# Designing a minibinder against a TonB C-terminal domain

The target was a TonB C-terminal domain-containing protein from an Acidobacteriota bacterium.

Target sequence: MEVVPEYWHKYFAELEGHPDNSSNTTEKLYYIRPGNGVSAPHPSFDPEPEYSEAARQLKYQGTVVLSLVVDPAGTTRDLQITNPVGLGLDEKAIHAVKMWKFEPGMKDGVAVPISLHVEFGFRLY

Starting binder sequence: QRVEIYIIIKFPPFLERASDGTEFLIERYERRRRGSPFYRRYDYVYRRRGDRFVFVRRIERRRRR

In silico complex, binder last:
């Protein structure tokens, strides 16, 4: 019985204070957890992606998942698709998230970079 | 034909430990409903069972922090 998404397993080391050993990053990322004083970033401008014409015509539905970092300026970077769908929907999701702005995450009054995932569920009815 | 797109923001999960030593994994996310500018907050709660975590419940958090 699956209890957590596979792409979260690398964060378990960070939750225990042991970062991913394969990381080549020089940037410290912050995580939201009780008692560590880190507040979540919140979208301030979050336009929805467009449905791709190919997927709409074929009545295709799916969920695109992206990982990204909200930087201290409230912009998105390091976008990676962790669950692609195809038929142009992935590209539409990336295009939208590139335009997003956040109130950044904070620790002790200082804006800090926060890693997160965004899911876009594309549905037709 | 109408389009609906829903948005979920998921944060890296965190661990909590009950006073009796039972370990829980918490997956916190925010979901935006169609037509609303506001996100609703939820915690998915899992209990450790050996080398894995088993789902217990989802809890709605109704406060923005």
């Amino acid at each position: 019985m699956e209890v957590v998404p596979e792409y979260w397993h690398k964060y378990f080391a960070e939750l225990e204070g042991h970062p991913d050993n394969s990381s080549n990053t020089t940037e410290k990322l912050y995580y939201i957890r009780p008692g560590n004083g880190v507040s979540a970033p919140h979208p301030s401008f979050d336009p929805e992606p467009e449905y791709s014409e190919a997927a709409r015509q074929l009545k295709y539905q799916g969920t695109v998942v992206l990982s990204l970092v909200v930087d201290p300026a409230g912009t998105t970077r390091d976008l990676q698709i962790t669950n692609p769908v195809g038929l142009g929907l992935d590209e539409k999701a990336i295009h939208a998230v590139k335009m997003w702005k956040f109130e950044p995450g904070m620790k002790d009054g200082v804006a800090v970079p926060i890693s997160l995932h965004v899911e876009f569920g594309f549905r037709l009815y | 034909q109408r389009v609906e797109i829903y948005i979920i923001i998921k944060f890296p999960p965190f661990l909590e430990r009950a006073s009796d030593g039972t370990e829980f994994l918490i997956e916190r996310y925010e979901r935006r409903r169609r037509g609303s500018p506001f996100y609703r907050r939820y915690d998915y709660v899992y209990r450790r069972r050996g080398d894995r975590f088993v789902f217990v419940r989802r809890i709605e958090r109704r406060r923005r922090r």

All structures and outcomes here were computed, not measured by experiment.

## The first strand and its surroundings

Step 1 introduced E30D/R64M, and predicted binding stayed level. The binder's Glu30 had hydrogen-bonded to target His42, which the shorter Asp30 scarcely reached. Meanwhile, Met64 settled against that histidine, where Arg64 had made no lasting contact. One change may have offset the other, and the starting design remained the incumbent.

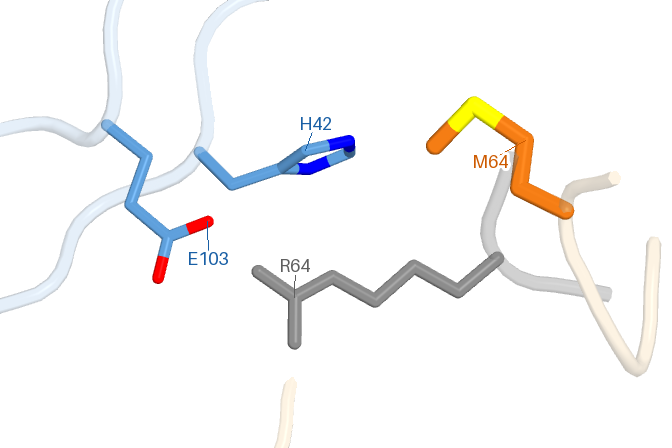
R64M is shown near target His42 and Glu103, with the old side chain gray, the new one orange and target residues blue. The close-ups each come from a single predicted structure, whose polar contacts are dashed; the description keeps to bonds found in a majority of the models.

Step 2, I9R/E16P, amounted to a severe downgrade in predicted binding and was discarded. The binder's Ile9 had nestled against target Pro43, Trp100 and Leu116, and its Glu16 against target Pro34, but the variant could not be placed reliably. Either substitution could have been responsible: arginine brings charge to a nonpolar patch, and proline lacks the backbone NH used in strand pairing.

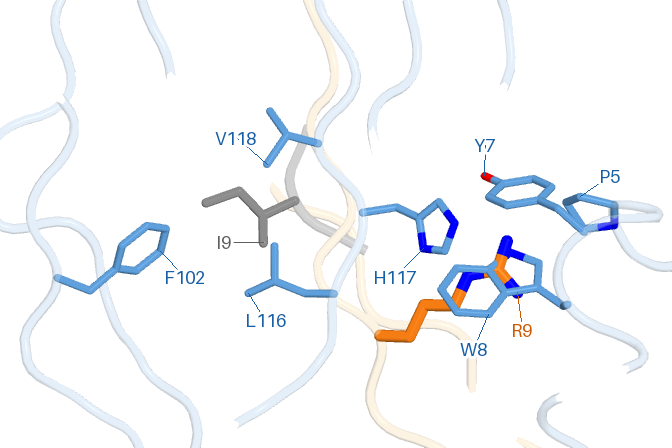
I9R, laid onto the earlier design's pose, is shown with target residues including Phe102, Leu116 and Val118.

When Q1E/I7W/P12Q was introduced in step 3, modelled binding stayed about the same. Binder Glu1 traded contact with target Leu124 for salt bridges to Arg56 and Lys59. Binder Trp7 kept the isoleucine's contacts with target Trp100 and Phe120, and added packing on Glu48 and a hydrogen bond to Asp46. However, binder Gln12 no longer touched target Ser115, and binder Arg32 lost bonds to Glu48 and the Asp46 backbone. The incumbent stayed.

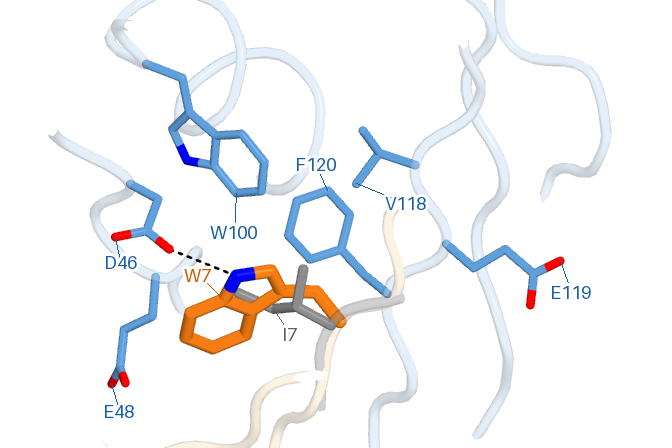
I7W is shown with target Asp46, Glu48, Trp100 and Phe120.

With P12M/F14D in step 4, the binder's predicted grip held steady, so neither substitution was kept. Binder Met12 still lay against target Tyr11 and Tyr31, but exchanged Trp8 and Ser115 for Leu15. Binder Asp14 gave up the phenylalanine's contact with target Pro34 and formed a salt bridge with Arg33. This region appeared to accept more than one chemistry.

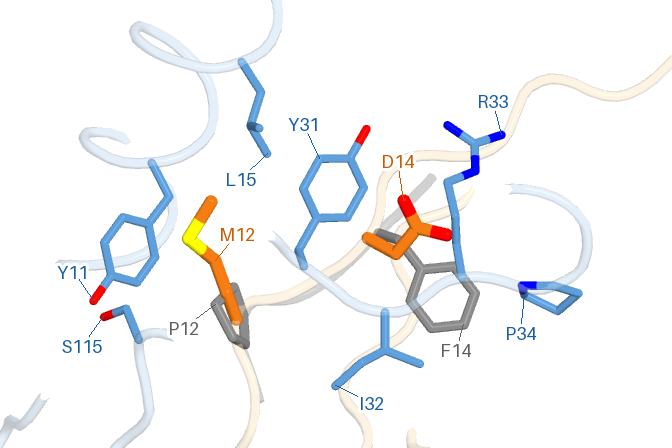
P12M/F14D is shown with target Tyr11, Leu15, Tyr31, Arg33 and Pro34.

In step 5, Y29Q made the binder superior to the incumbent in predicted binding, and it was carried forward. Neither tyrosine nor glutamine at this third-strand position touched the target consistently, so direct contacts did not explain the gain. Elsewhere, binder Ile8 gained packing on target Glu119, binder Lys10 a hydrogen bond to Tyr7, and binder Phe53 a backbone bond to Val4, suggesting an indirect effect.

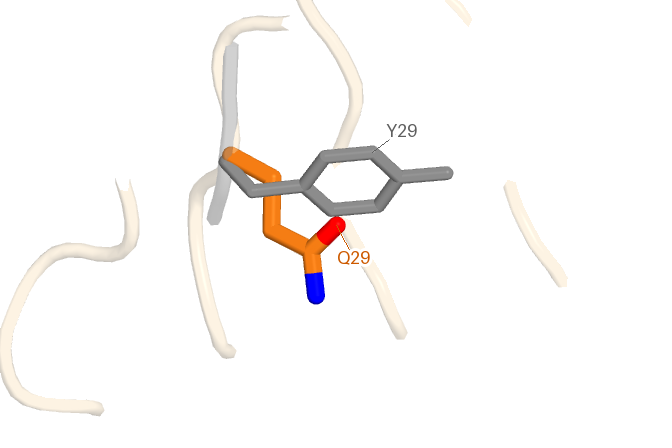
Y29Q is shown with no target residue close enough to be drawn.

## The strand pairing near target His117

Swapping in I9Y/K10L at step 6 left a far weaker predicted binder, which was rejected. Binder Tyr9 only grazed target Leu116 and lost Pro43 and Trp100, perhaps because its ring fitted poorly there. Binder Leu10 rested on target Tyr7 and His117, but lost the lysine's hydrogen bond to Tyr7, its salt bridge to Glu119 and the backbone bond to His117. The blame could not be divided.

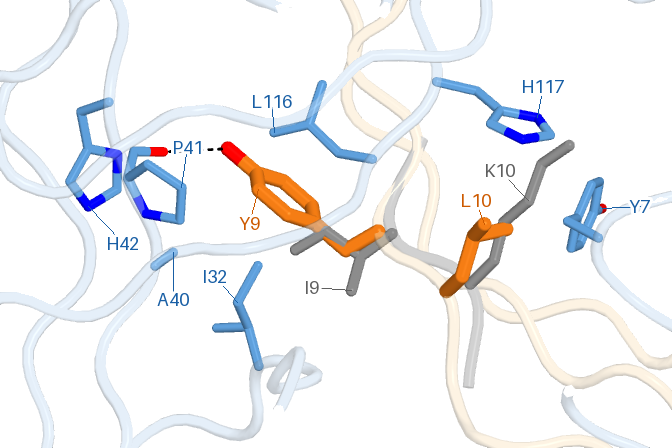
I9Y/K10L is shown with target Tyr7, Pro41, Leu116 and His117, with the old binder laid onto the new pose.

Given K10G alone in step 7, computed binding stayed level, and the incumbent kept its lysine. Binder Gly10 preserved the backbone hydrogen bond to target His117 while giving up the contacts with Tyr7 and Glu119. The salt bridge therefore seemed dispensable, as exposed ion pairs often are, since water competes for both charges.

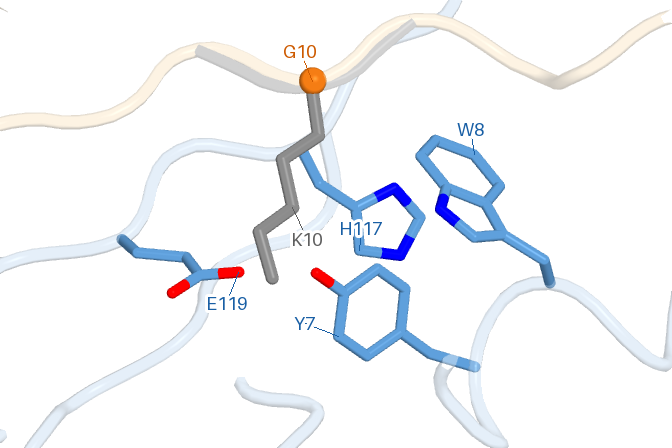
K10G is shown with target Tyr7, Trp8, His117 and Glu119.

Step 8, I8F/K10T, was a predicted downgrade and was dropped. Binder Phe8 met target Glu119 just as isoleucine had, while binder Thr10 kept the His117 backbone bond and exchanged Tyr7 and Glu119 for packing on Trp8. Since glycine had been tolerated, losing the lysine was an unlikely explanation by itself. Binder Leu25 and Phe53 also let go of target Val4, which may have mattered more.

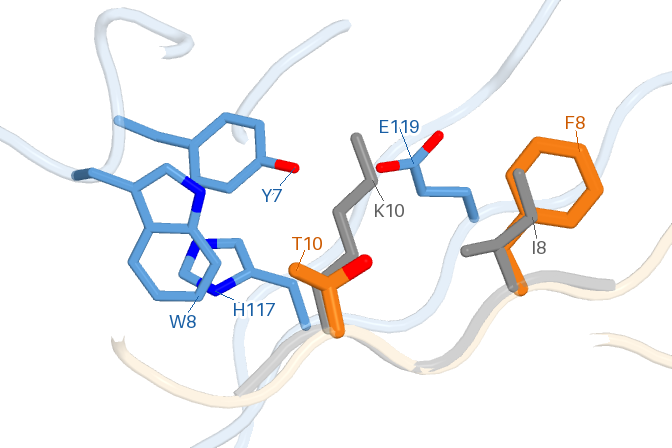
I8F/K10T is shown with target Tyr7, Trp8, His117 and Glu119.

## The patch around target His42 and Pro43

When E30Y/R34S/Y39W was introduced in step 9, modelled binding improved, and the variant became the incumbent. Binder Tyr30 replaced a hydrogen bond to target His42 with packing on His42 and Pro43. Binder Trp39 retained the tyrosine's contacts with target Pro43 and Asp46, including the hydrogen bond to the latter, and also reached His42 and Trp100. Binder Ser34 touched target Glu48, where arginine had made no lasting contact. Aromatic faces pack well against proline and histidine rings, which plausibly helped, though no substitution was tested alone.

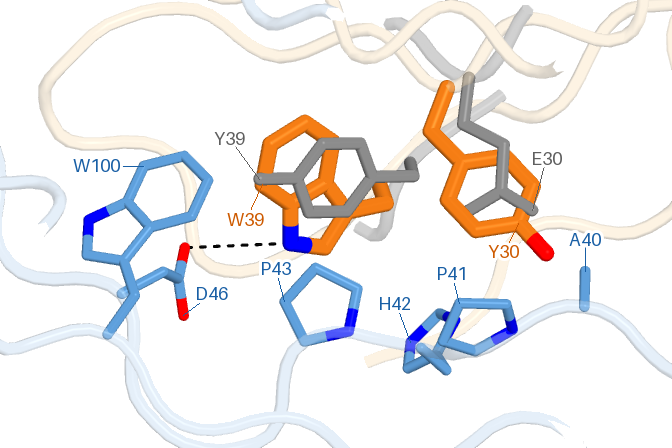
E30Y/Y39W is shown with target His42, Pro43, Asp46 and Trp100.

## The target's N-terminal segment and the central strand

With K10S/F55Y in step 10, the predicted hold tightened, and both substitutions were carried forward. Binder Ser10 kept the His117 backbone bond, gave up target Glu119, and instead touched Tyr7 and hydrogen-bonded to Trp8. The neighboring binder residues Phe11 and Pro12 also engaged Trp8, as though the small serine had let it come closer. On the fifth strand, binder Tyr55 added target Met1 to the existing Glu2 contact.

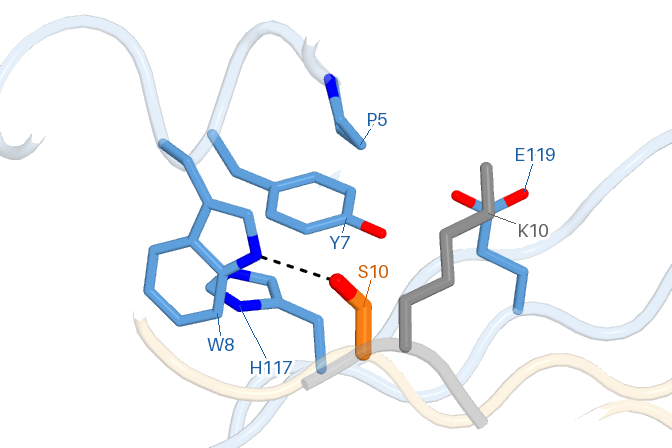
K10S is shown with target Tyr7, Trp8, His117 and Glu119.

In step 11, I9L/Y55K made the binder inferior to the incumbent in predicted binding, and it was set aside. Binder Leu9 kept the isoleucine's partners and added target Val118. Binder Lys55 lost target Met1 but gained a salt bridge and a backbone bond to Glu2. These contacts did not readily explain the decline, although binder Phe11 lost its bond to target Trp8, and leucine favors strands less than isoleucine does.

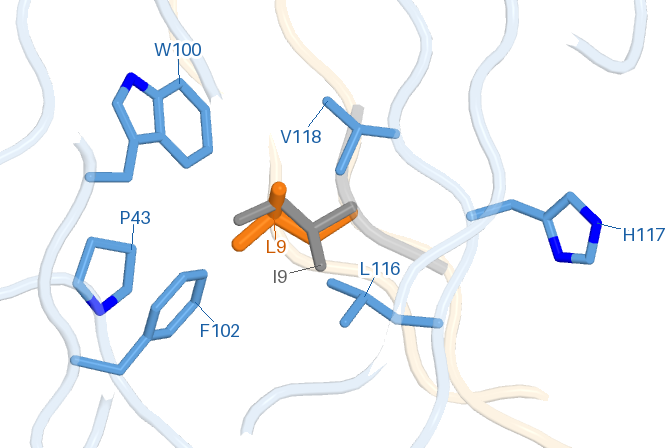
I9L is shown with target Pro43, Trp100, Leu116 and Val118.

Swapping in L25F/Y44W/R64P at step 12 left a weaker predicted binder, so the incumbent stood. Binder Phe25 kept target Phe12 but lost Leu15, and binder Trp44 left target Glu2 and merely brushed Trp8. Binder Pro64 abandoned the contacts that Arg64 had by then formed with target His42 and Glu103. The hydrogen bonds from binder Ser10 and Phe11 to target Trp8 also disappeared, leaving several possible causes.

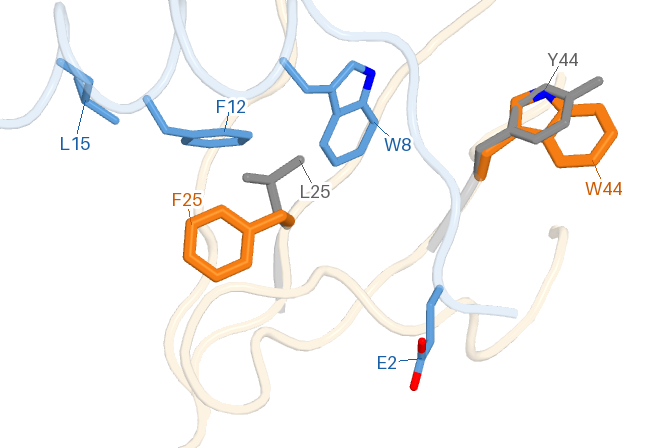
L25F/Y44W is shown with target Glu2, Trp8, Phe12 and Leu15.

## The acidic loop at target Asp46 and Glu48

Given R32M/R52L in step 13, computed binding dropped sharply, and the pair was rejected. Binder Arg32 had formed salt bridges with target Asp46 and Glu48 and a hydrogen bond to the Asp46 backbone. Uncharged methionine could do none of this and hardly reached either residue. Binder Arg52 had only skimmed target Glu16, and Leu52 made no lasting contact, so R32M was the likelier cause. Binder Ser10 also lost its bond to target Trp8.

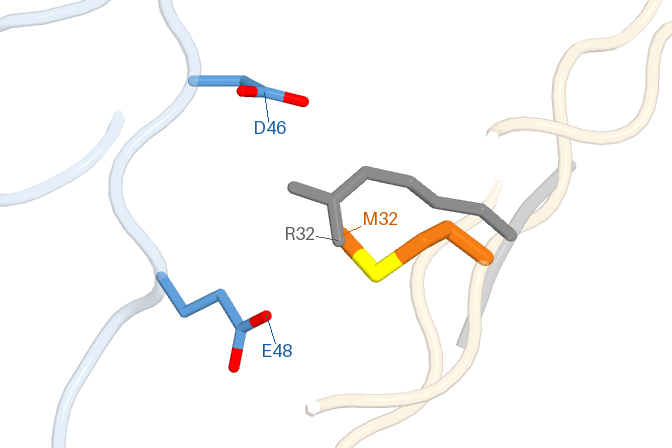
R32M is shown with target Asp46 and Glu48.

## The helix around target Trp8

Step 14, S10G, was a predicted downgrade, so the serine stayed. Binder Gly10 kept the backbone bond to target His117 but lost Tyr7 and Trp8, and binder Phe11 and Pro12 lost Trp8 as well. This single substitution isolated the serine's value. Glycine had matched lysine earlier but fell short of serine here, suggesting that small size was not enough and the hydroxyl mattered.

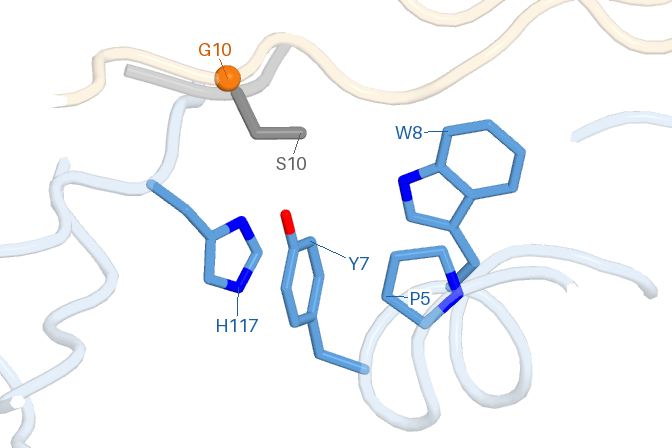
S10G is shown with target Tyr7, Trp8 and His117.

When L25W/D51V/R58N was introduced in step 15, modelled binding weakened, and the incumbent remained. Binder Trp25 added target Trp8 and Glu16 to the leucine's partners, Phe12 and Leu15. Binder position 51 made only glancing contacts before and after, and position 58 had no steady partner. Binder Ser10 again lost target Tyr7 and Trp8. As in step 12, a larger ring at position 25 may have disturbed that arrangement, though neither ring was tested alone.

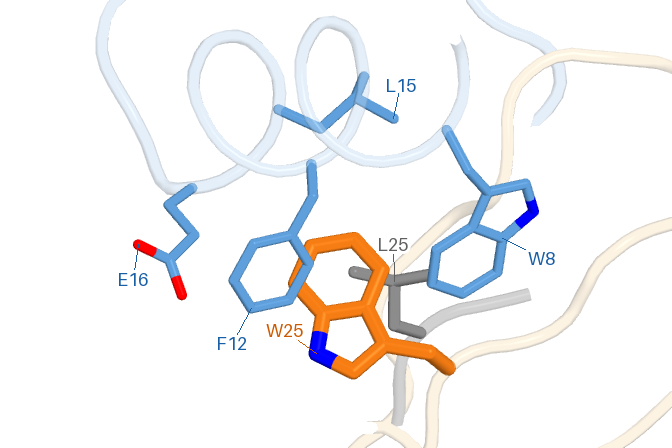
L25W is shown with target Trp8, Phe12, Leu15 and Glu16.

With G35K/F53Q in step 16, the predicted hold loosened greatly, and the pair was discarded. Binder Lys35 kept the glycine's backbone bond to target Glu48. Binder Phe53 had packed on and backbone-bonded to target Glu16, whereas Gln53 only brushed Glu2, Val3 and Val4. Binder Ser10 and Phe11 lost their bonds to target Trp8 too. Removing the ring may have unseated the helix, but an effect of replacing the flexible glycine could not be excluded.

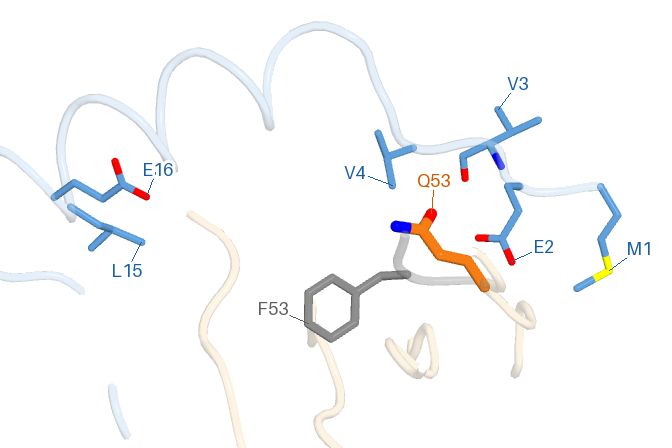
F53Q is shown with target Glu2, Val3, Val4 and Glu16.

## The whole interface

The best design came from step 10 and carried K10S/Y29Q/E30Y/R34S/Y39W/F55Y. It was predicted to bind far better than the start, with a confidently modelled interface.

Final binder sequence: QRVEIYIIISFPPFLERASDGTEFLIERQYRRRSGSPFWRRYDYVYRRRGDRFVYVRRIERRRRR

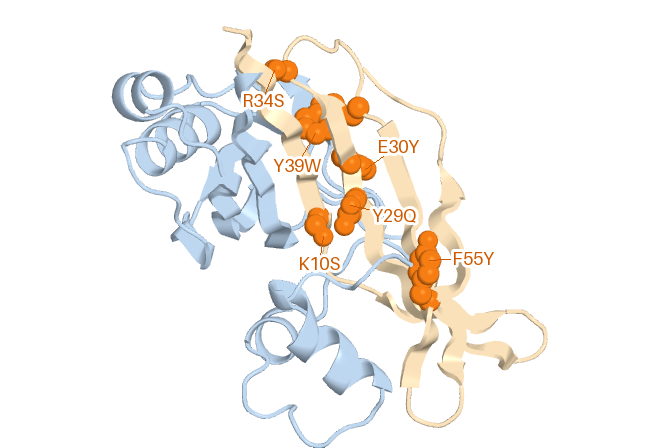
The final complex is shown with the target pale blue, the binder pale orange and the side chains that differ from the start as orange spheres.

The predictions favored a binder whose first strand paired, backbone to backbone, with the target from His117 to Tyr125. Nonpolar side chains at binder positions 3, 5, 7, 9 and 11 covered the adjoining surface, including target Trp100, Leu116, Phe120 and Phe122. Isoleucine suited position 9, where variants carrying arginine or tyrosine fared very poorly, albeit alongside other substitutions.

Around that strand, the models favored serine at binder position 10 beside target Trp8, aromatic rings at 30 and 39 over His42 and Pro43, and arginine at 32 facing Asp46 and Glu48. Leu25, Phe53 and Tyr55 covered the target's N-terminal segment, and Gln29 helped without direct contact. The predictions argued against removing the serine's hydroxyl and, less directly, against neutralizing position 32, enlarging position 25 or losing the ring at 53. Added contacts or salt bridges were no guarantee of stronger predicted binding, particularly when the hydrogen bonds to target Trp8 were lost.